Designing an antibody Fv against an HTH iclR-type domain

The target is an HTH iclR-type domain-containing protein from Chloroflexota, possibly just one domain of it: MARKHRLQRLEKIYQAVVDHPGEHPGRLAQLLGEPRSQITRTLPALEEHGYLLSEDEKGRLWPFEKKSR

The starting antibody Fv is: VH: QVQLQQSDAELVKPGASVKISCKASGYEDRIIFIHWVKQKPEQGLEWIGYIGLLLGTTKYNEKFKGKATLTADKSSSTAYMQLNSLTSEDSAVYFCKMFMTPYWGQGTTLTVSS VL: DIVMTQSQKFMSTSLGNRVSVTCKASQNVHFLVAWFQQKPGQSPKTLIYSGSKRTSGVPDRFTGSGSGTDFTLTINNVQSEDLAEYFCQQLTSSPYTFGGGTKLEIK

A model of the two together, with the target as the first chain:
């Protein structure tokens, strides 16, 4: 239950970035009805699950292929 | 690596429906969105919509609402696109692809002929 | 809908030359443009994503540049295998529209 709920949240957040590229976490939180902290705390888990995101120097989120190491 | 394998070419009559599949493999436990694209020789490429394999969440190009229905089977990692009320304008090659990554399916040719 | 315009439908060049394929968006798409190469009878191949990033295995003679509304795919030192059609696509706002394509011919 907790893992499935967490994965569903990851997909929702990723979808929001895809649908609203270049938005700040606070705006995305507003769109999703979530606290801003839930967006920012979830970003590392998005990367771990292969969601293609990047953050620019102003903290804006973009859909983006995960960089190769 | 990741592969997207599409179902075989289809030859169908006007008014029929068809369901094209796109099976994803080689991505381990990643969560993916499958995008669908239509290509006609003279008219280029058109984005149809996407579907998320985990939640089944869809988004459609307004032009294709009512024409295309996107579904997914999470257990088999397969996305499906059903095209309804077929006409000659639906004759095209249809691709599945991942959004920002290099992975495209091989294409499925649909021929709608009376 | 955001219209992506590739003003040159056909371009002709010689081996070793530099070619620039252009794509103009009807409104700001930031840097979220991809470029595809398609050879006859094949699936498209992603060359460039996020405006300027090459996918793995794409030769460095392919470069993408631009942001906002004006984007360019530059092919340096054109080779015979570059005979193909080239498309841009904006990935900023659905529907994620494509340019009309530019067919590159090698004299």
């Amino acid at each position: 239950m907790a893992r499935k709920h967490r994965l569903q949240r990851l997909e929702k957040i990723y979808q929001a970035v895809v649908d609203h590229p270049g938005e700040h976490p606070g705006r995305l939180a507003q769109l999703l009805g979530e606290p801003r902290s839930q967006i920012t705390r979830t970003l590392p888990a998005l990367e771990e699950h292969g969601y293609l995101l990047s953050e620019d120097e102003k903290g804006r989120l973009w859909p983006f292929e995960k960089k190769s190491r | 690596q990741v592969q997207l394998q599409q179902s075989d070419a289809e030859l169908v009559k006007p008014g029929a429906s068809v369901k094209i599949s796109c099976k994803a493999s080689g991505y381990e436990d990643r969560i993916i969105f499958i995008h669908w694209v239509k290509q006609k020789p003279e008219q280029g490429l058109e984005w149809i919509g996407y579907i998320g394999l985990l939640l089944g969440t869809t988004k459609y190009n307004e032009k294709f609402k009512g024409k295309a229905t996107l579904t997914a089977d999470k257990s088999s990692s397969t996305a499906y696109m059903q095209l309804n009320s077929l006409t000659s304008e639906d004759s095209a090659v249809y691709f599945c692809k991942m959004f920002m990554t290099p992975y495209w399916g091989q294409g499925t040719t649909l021929t709608v002929s009376s | 809908d955001i219209v992506m315009t590739q003003s040159q439908k056909f371009m002709s060049t010689s081996l070793g030359n530099r070619v620039s394929v252009t794509c103009k968006a009807s409104q700001n798409v930031h840097f979220l443009v991809a470029w595809f190469q398609q050879k006859p009878g094949q699936s498209p191949k992603t060359l460039i994503y996020s405006g300027s990033k090459r996918t793995s295995g794409v030769p460095d003679r392919f470069t993408g540049s631009g942001s906002g509304t004006d984007f360019t795919l530059t092919i340096n030192n054109v080779q015979s295998e570059d005979l193909a059609e080239y498309f841009c696509q904006q990935l900023t706002s659905s529907p994620y529209t494509f340019g009309g394509g530019t067919k590159l011919e090698i004299k």

Binder residues are marked HC for the heavy chain or LC for the light chain, and unmarked residues belong to the target. Numbering runs sequentially along each chain. Nobody has measured binding here: all structures and outcomes are computed predictions.

The site has two parts. A helix bearing Leu7, Gln8, Glu11, Tyr14, Gln15, Val18 and Asp19 faces the heavy chain, as does Tyr51 on a nearby loop. Beside it, Pro21, Trp62, Pro63 and Phe64 form a hydrophobic patch that mainly meets the light chain. Each candidate is built on the running best, initially the starting design, and compared with it.

What does mutating HC Phe99 to Leu, LC Leu32 to Ile and LC Tyr96 to Glu do to binding? HC Phe99 rests on Val18, LC Leu32 covers Pro21, Trp62 and Pro63, and LC Tyr96 grazes Val18 and Asp19.

Prediction: It weakens binding, so the starting design stays. The candidate cannot be placed reliably on the target. A glutamate near Asp19 may be repelled, but either change in hydrophobic shape could also be responsible.

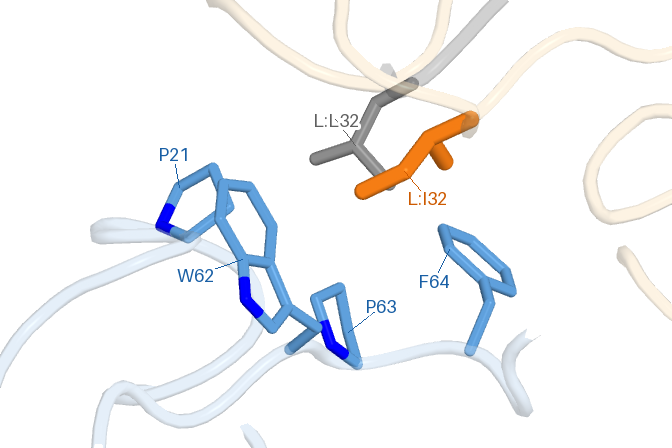
LC Leu32 to Ile beside Pro21, Trp62, Pro63 and Phe64, with the old side chain gray, the new one orange and target residues blue. Throughout, dashed lines are the polar contacts of just the one model drawn; the description keeps to bonds found in a majority of the models.

If the running best acquires HC Leu55 to His, LC Phe31 to Val and LC Thr92 to Ile, which way does binding move? HC Leu55 lies against Gln8 and Glu11, with a backbone hydrogen bond to the latter. LC Phe31 meets Trp62, and LC Thr92 brushes Val18 and Pro21.

Prediction: Downward, most likely, and the mutations are dropped. The binding geometry is uncertain, though weakening hydrophobic contacts on both parts of the site is a plausible cause.

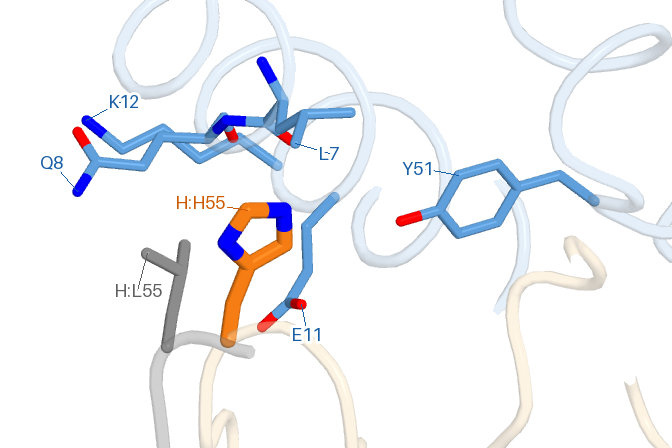
HC Leu55 to His near Gln8, Glu11 and Lys12, with the candidate laid onto the earlier pose.

Is a candidate with HC Phe33 to Leu and HC Phe99 to Gln worth synthesizing, judging by its predicted binding? The first ring, in CDR-H1, contacts Glu11, Tyr14 and Gln15. The second, in CDR-H3, contacts Val18.

Prediction: Yes, likely worth it, and it becomes the running best. The binder shifts, leaving HC Leu33 in light contact with Tyr14 and Phe64, and HC Gln99 against Phe64. LC Ser50 gains a hydrogen bond to Glu65, while packing is lost at Leu7 and Pro21. Removing two bulky rings may let the binder settle differently, though neither mutation can be credited alone.

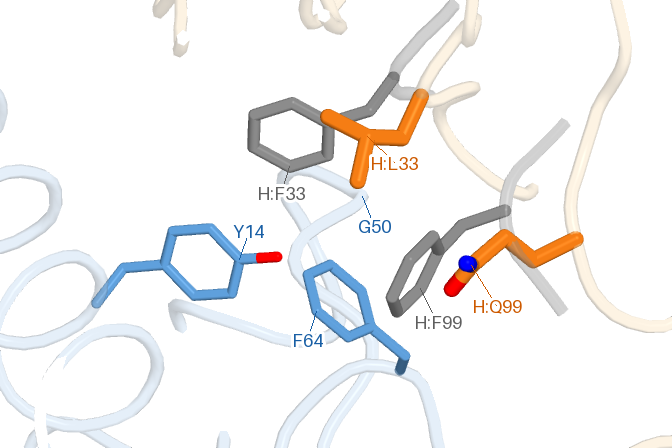
HC Phe33 to Leu and HC Phe99 to Gln near Tyr14, Gly50 and Phe64, with the earlier binder laid onto the candidate's pose.

Is predicted binding lower or higher after HC Thr101 to Gly? This CDR-H3 threonine has no steady contact with the target.

Prediction: Higher, and the mutation is kept. Glycine makes no lasting contact either, but the pose moves again. HC Asp29 gains a salt bridge to Arg3 and HC Ile31 reaches Leu10. The salt bridge from HC Lys59 to Asp19 and the bond from LC Ser50 to Glu65 disappear. The benefit seems indirect, perhaps because glycine allows loop conformations that threonine resists.

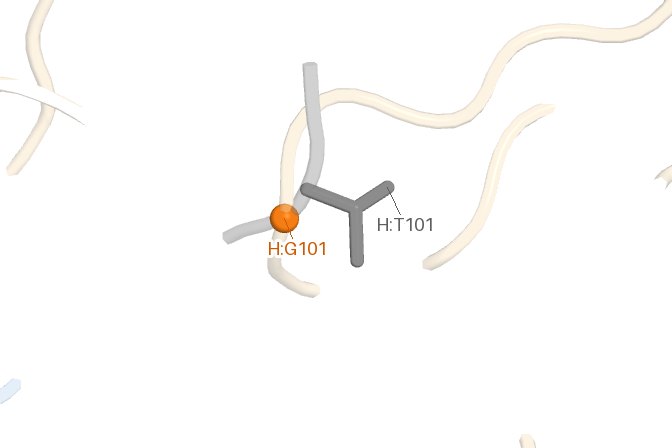
HC Thr101 to Gly, with the earlier binder laid onto the candidate's pose and no target residue close enough to draw.

What happens to binding with HC Lys59 to Arg and LC His30 to Leu? The lysine lies against Asp19, and the histidine against Trp62.

Prediction: It weakens greatly, and neither mutation is kept. No dependable pose emerges to explain why. Trp62 may prefer a flat ring as its neighbor, but the arginine could share the blame.

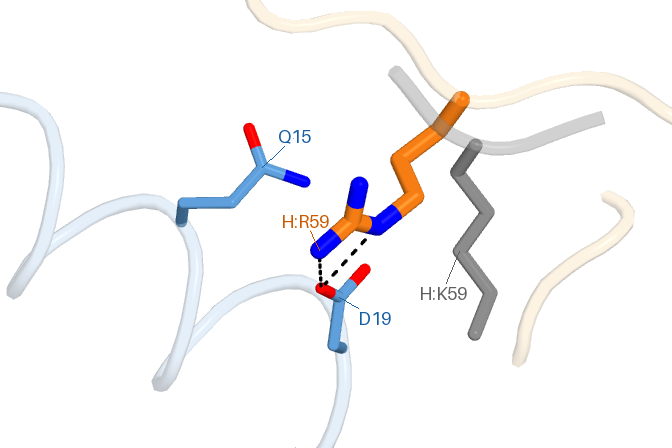
HC Lys59 to Arg beside Gln15 and Asp19.

Suppose the running best takes HC Ile31 to Val, HC Leu55 to Trp and HC Lys59 to Arg: where does binding go? HC Ile31 touches Leu10, Glu11 and Tyr51, and its backbone bonds to Tyr51. HC Leu55 spans Gln8, Glu11 and Lys12, and HC Lys59 meets Asp19.

Prediction: Most likely down, so the running best stands. HC Arg59 forms a salt bridge with Asp19, and HC Trp55 trades Lys12 for Lys4. HC Val31 loses Leu10 and the bond to Tyr51, and HC Leu54 leaves Gln8. The large tryptophan may unsettle the fit along the helix, and a new salt bridge is no guarantee of a net gain.

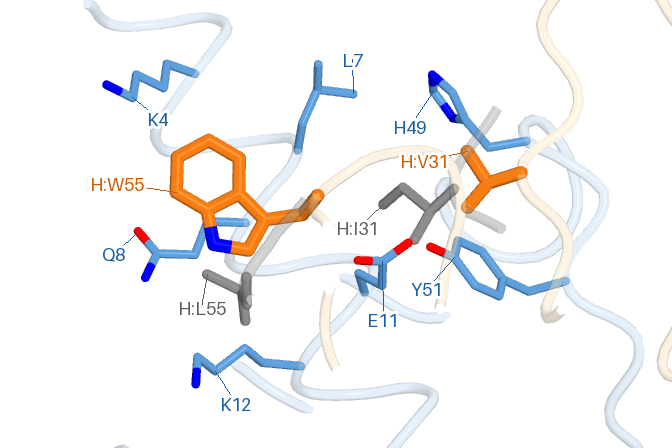
HC Ile31 to Val and HC Leu55 to Trp among Lys4, Gln8, Glu11, Lys12 and Tyr51.

Is HC Ile31 to Val alone worth making for a predicted gain in binding? It removes one carbon from the side chain that touches Leu10, Glu11 and Tyr51.

Prediction: Probably not; binding looks unchanged, and isoleucine stays. Valine gives up Leu10 but keeps the other contacts, including the backbone bond to Tyr51. HC Tyr50 loses a hydrogen bond to Gln15. This tolerance suggests that the previous setback comes from the other two mutations or from the combination.

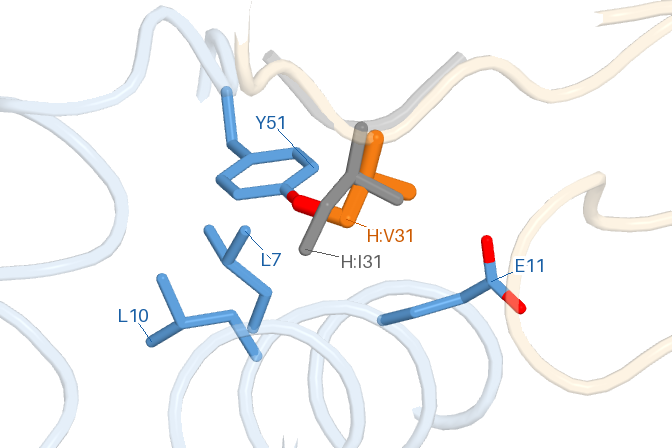
HC Ile31 to Val beside Leu7, Leu10, Glu11 and Tyr51.

Does modelled binding end up lower or higher after HC Met100 to Gln, LC Lys53 to Asn and LC Tyr96 to His? HC Met100 sits on Leu52 and Phe64. LC Lys53 only skims Glu65 and Lys66, as LC Tyr96 does Val18 and Asp19.

Prediction: Higher, and all three are carried forward. HC Gln100 fits against Tyr51 and Leu52 and hydrogen bonds to Tyr14 and the Leu52 backbone. LC Asn53 bonds to the Glu65 backbone and touches Lys67, while LC His96 has no steady partner. Amide side chains can both donate and accept hydrogen bonds, which may suit these exposed stretches of backbone. Each mutation's share is unknown.

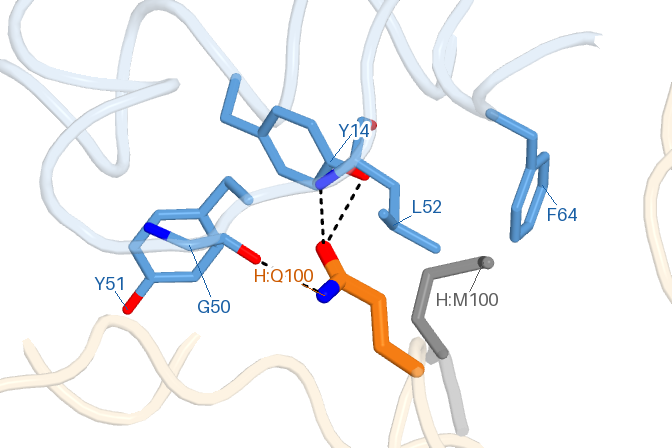
HC Met100 to Gln among Tyr14, Tyr51, Leu52 and Phe64.

What does HC Leu53 to Tyr do to binding? This CDR-H2 residue bonds to Glu11 through its backbone.

Prediction: It weakens binding, so leucine remains. Tyrosine keeps the backbone bond but adds no contact, and HC Tyr50 loses its bond to Gln15. The neutral valine candidate loses that bond too, so the contacts do not fully explain the drop.

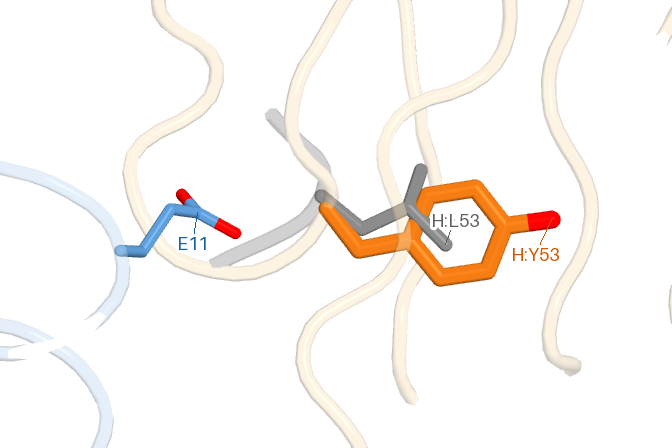
HC Leu53 to Tyr beside Glu11.

If the running best acquires HC Arg30 to Ile, in which direction does binding move? The arginine, in CDR-H1, only just reaches His49.

Prediction: Probably downward, and arginine is retained. Isoleucine brushes His49 and Tyr51. Farther off, HC Gln99 loses contact with Val18, and HC Gln100 loses its bonds to Tyr14 and Leu52. A change at the rim seems to disturb how CDR-H3 sits.

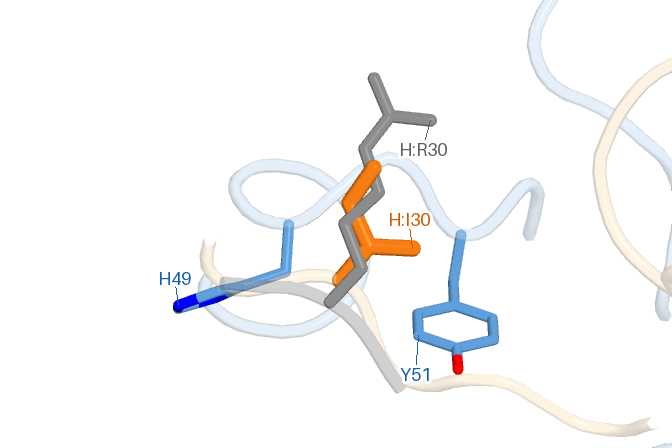
HC Arg30 to Ile near His49 and Tyr51.

Going by expected binding, is it worth synthesizing LC Ser50 to Gly with LC Leu91 to Tyr? In the running best, the serine bonds to the Glu65 backbone and the leucine leans on Phe64.

Prediction: No, it probably binds worse, and it is set aside. LC Tyr91 still meets Phe64, but LC Gly50 holds no steady contact. The missing hydrogen bond is a likely cost, although the larger ring may also fit less well.

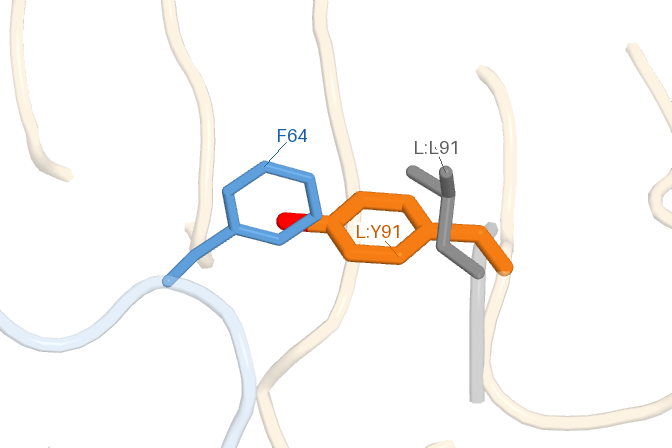
LC Leu91 to Tyr beside Phe64.

Is computed binding lower or higher after HC Ile32 to Gly? This CDR-H1 isoleucine makes only glancing contact with Glu11 and Tyr51.

Prediction: Lower, so isoleucine stays. The faint contacts persist and HC Leu33 picks up Val18, but the salt bridge from HC Asp29 to Arg3 breaks. The isoleucine may brace the loop so that its neighbors can reach the target.

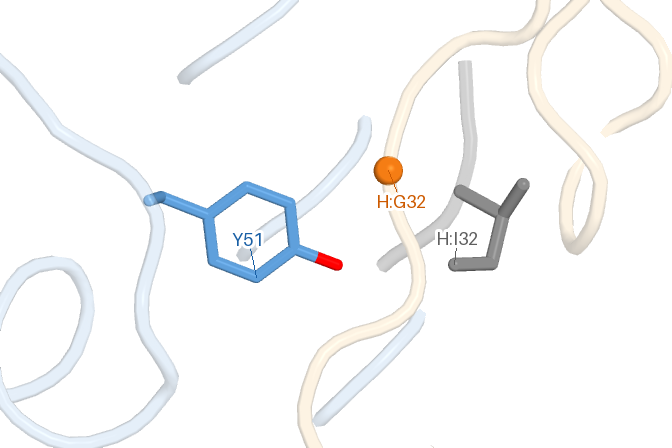
HC Ile32 to Gly near Tyr51.

What is the effect on binding of HC Leu33 to Phe, HC Leu54 to Val and LC Phe31 to Leu? HC Leu33 now nestles against Glu11, Tyr14 and Gln15. HC Leu54 covers Leu7, Gln8 and Glu11, and LC Phe31 touches Trp62 and Lys66.

Prediction: Binding weakens sharply, and the running best holds. Both heavy-chain positions keep their partners, but LC Leu31 touches only Lys67. HC Thr57 loses its backbone bond to Gln15, and LC Asn53 parts from Lys67. Lost aromatic packing on Trp62 and crowding by the restored HC Phe33 are both plausible causes.

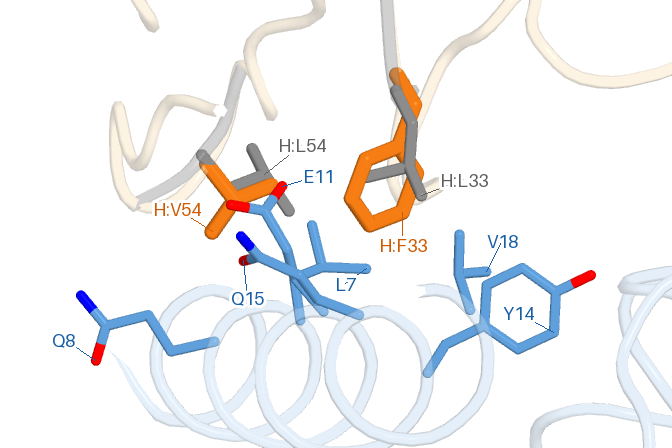
HC Leu33 to Phe and HC Leu54 to Val along Leu7, Gln8, Glu11, Tyr14 and Gln15.

Which way would binding move with HC Ile31 to Val, HC Leu33 to Phe and LC Phe31 to His? The two heavy-chain residues share Glu11, with the first also on Leu10 and Tyr51 and the second on Tyr14 and Gln15. LC Phe31 meets Trp62 and Lys66.

Prediction: Far downward, most likely, and nothing is kept. HC Val31 loses steady contact, HC Phe33 misses Tyr14, and LC His31 retains only Trp62. HC Leu55 leaves Lys12, LC Leu32 leaves Phe64, and HC Thr57 again loses Gln15. Since the valine is tolerated alone, suspicion falls on HC position 33 and LC position 31. Both also change in the previous candidate, so their effects cannot be separated.

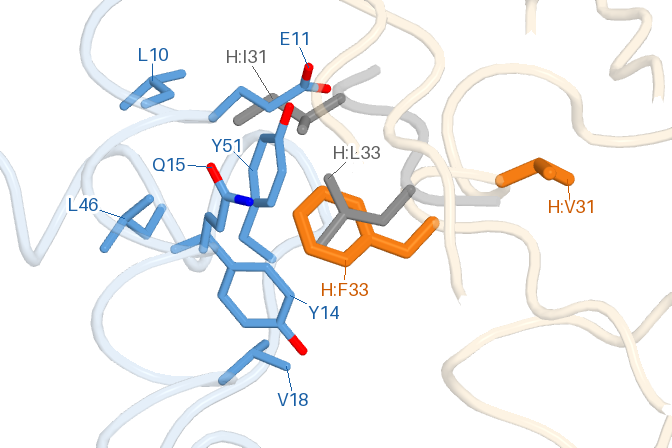
HC Leu33 to Phe and HC Ile31 to Val among Leu10, Glu11, Tyr14, Gln15 and Tyr51.

Is LC Gly51 to Ala worth making if the goal is to improve predicted binding? This CDR-L2 glycine has no regular partner on the target.

Prediction: Probably not; binding looks about the same, and glycine stays. Alanine finds no partner either, so the added methyl group seems simply to be accommodated.

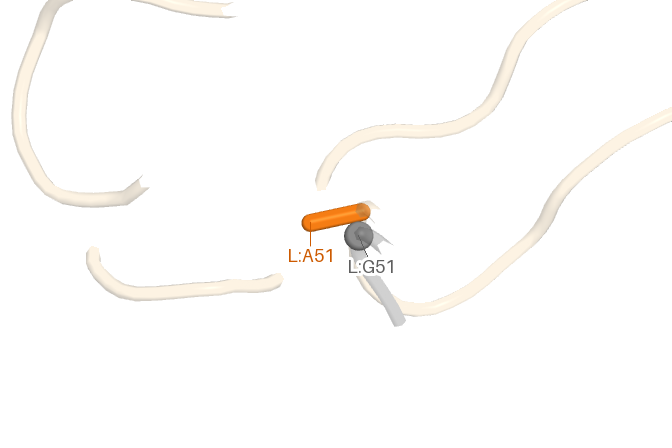
LC Gly51 to Ala, with no target residue close enough to draw.

The best design overall carries HC Phe33 to Leu, HC Phe99 to Gln, HC Met100 to Gln, HC Thr101 to Gly, LC Lys53 to Asn and LC Tyr96 to His. It is predicted to bind far better than the start, with a confidently modelled interface.

Its sequence is: VH: QVQLQQSDAELVKPGASVKISCKASGYEDRIILIHWVKQKPEQGLEWIGYIGLLLGTTKYNEKFKGKATLTADKSSSTAYMQLNSLTSEDSAVYFCKMQQGPYWGQGTTLTVSS VL: DIVMTQSQKFMSTSLGNRVSVTCKASQNVHFLVAWFQQKPGQSPKTLIYSGSNRTSGVPDRFTGSGSGTDFTLTINNVQSEDLAEYFCQQLTSSPHTFGGGTKLEIK

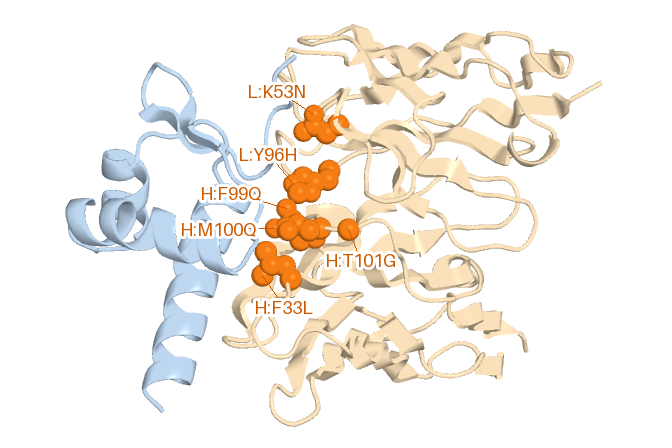
The final complex, with the target pale blue, the binder pale orange and side chains that differ from the start as orange spheres.

Along the target helix, the predictions favor aliphatic side chains supported by hydrogen bonds. HC position 31 takes Ile or Val, and leucines at HC positions 33, 54 and 55 cover the helix face. The backbone of HC residues 53 to 55 holds Glu11, HC Tyr50 bonds to Gln15 and Asp19, and HC Asp29 pairs with Arg3.

Around Trp62 and Phe64, the favored design keeps rings at LC positions 30, 31 and 49 and leucines at LC positions 32 and 91. Exposed target backbone appears to want polar partners: HC Gln100 for Leu52, and LC Ser50 and LC Asn53 for Glu65. CDR-H3 also carries HC Gln99 against Val18 and benefits from HC Gly101.

The predictions argue against Ile at HC position 30, Gly at HC position 32 and Tyr at HC position 53, even though the original side chains there hardly meet the target. With less certainty, because the mutations come in groups, they also discourage rings at HC positions 33 and 55, replacing the rings beside Trp62, and removing the hydroxyl of LC Ser50.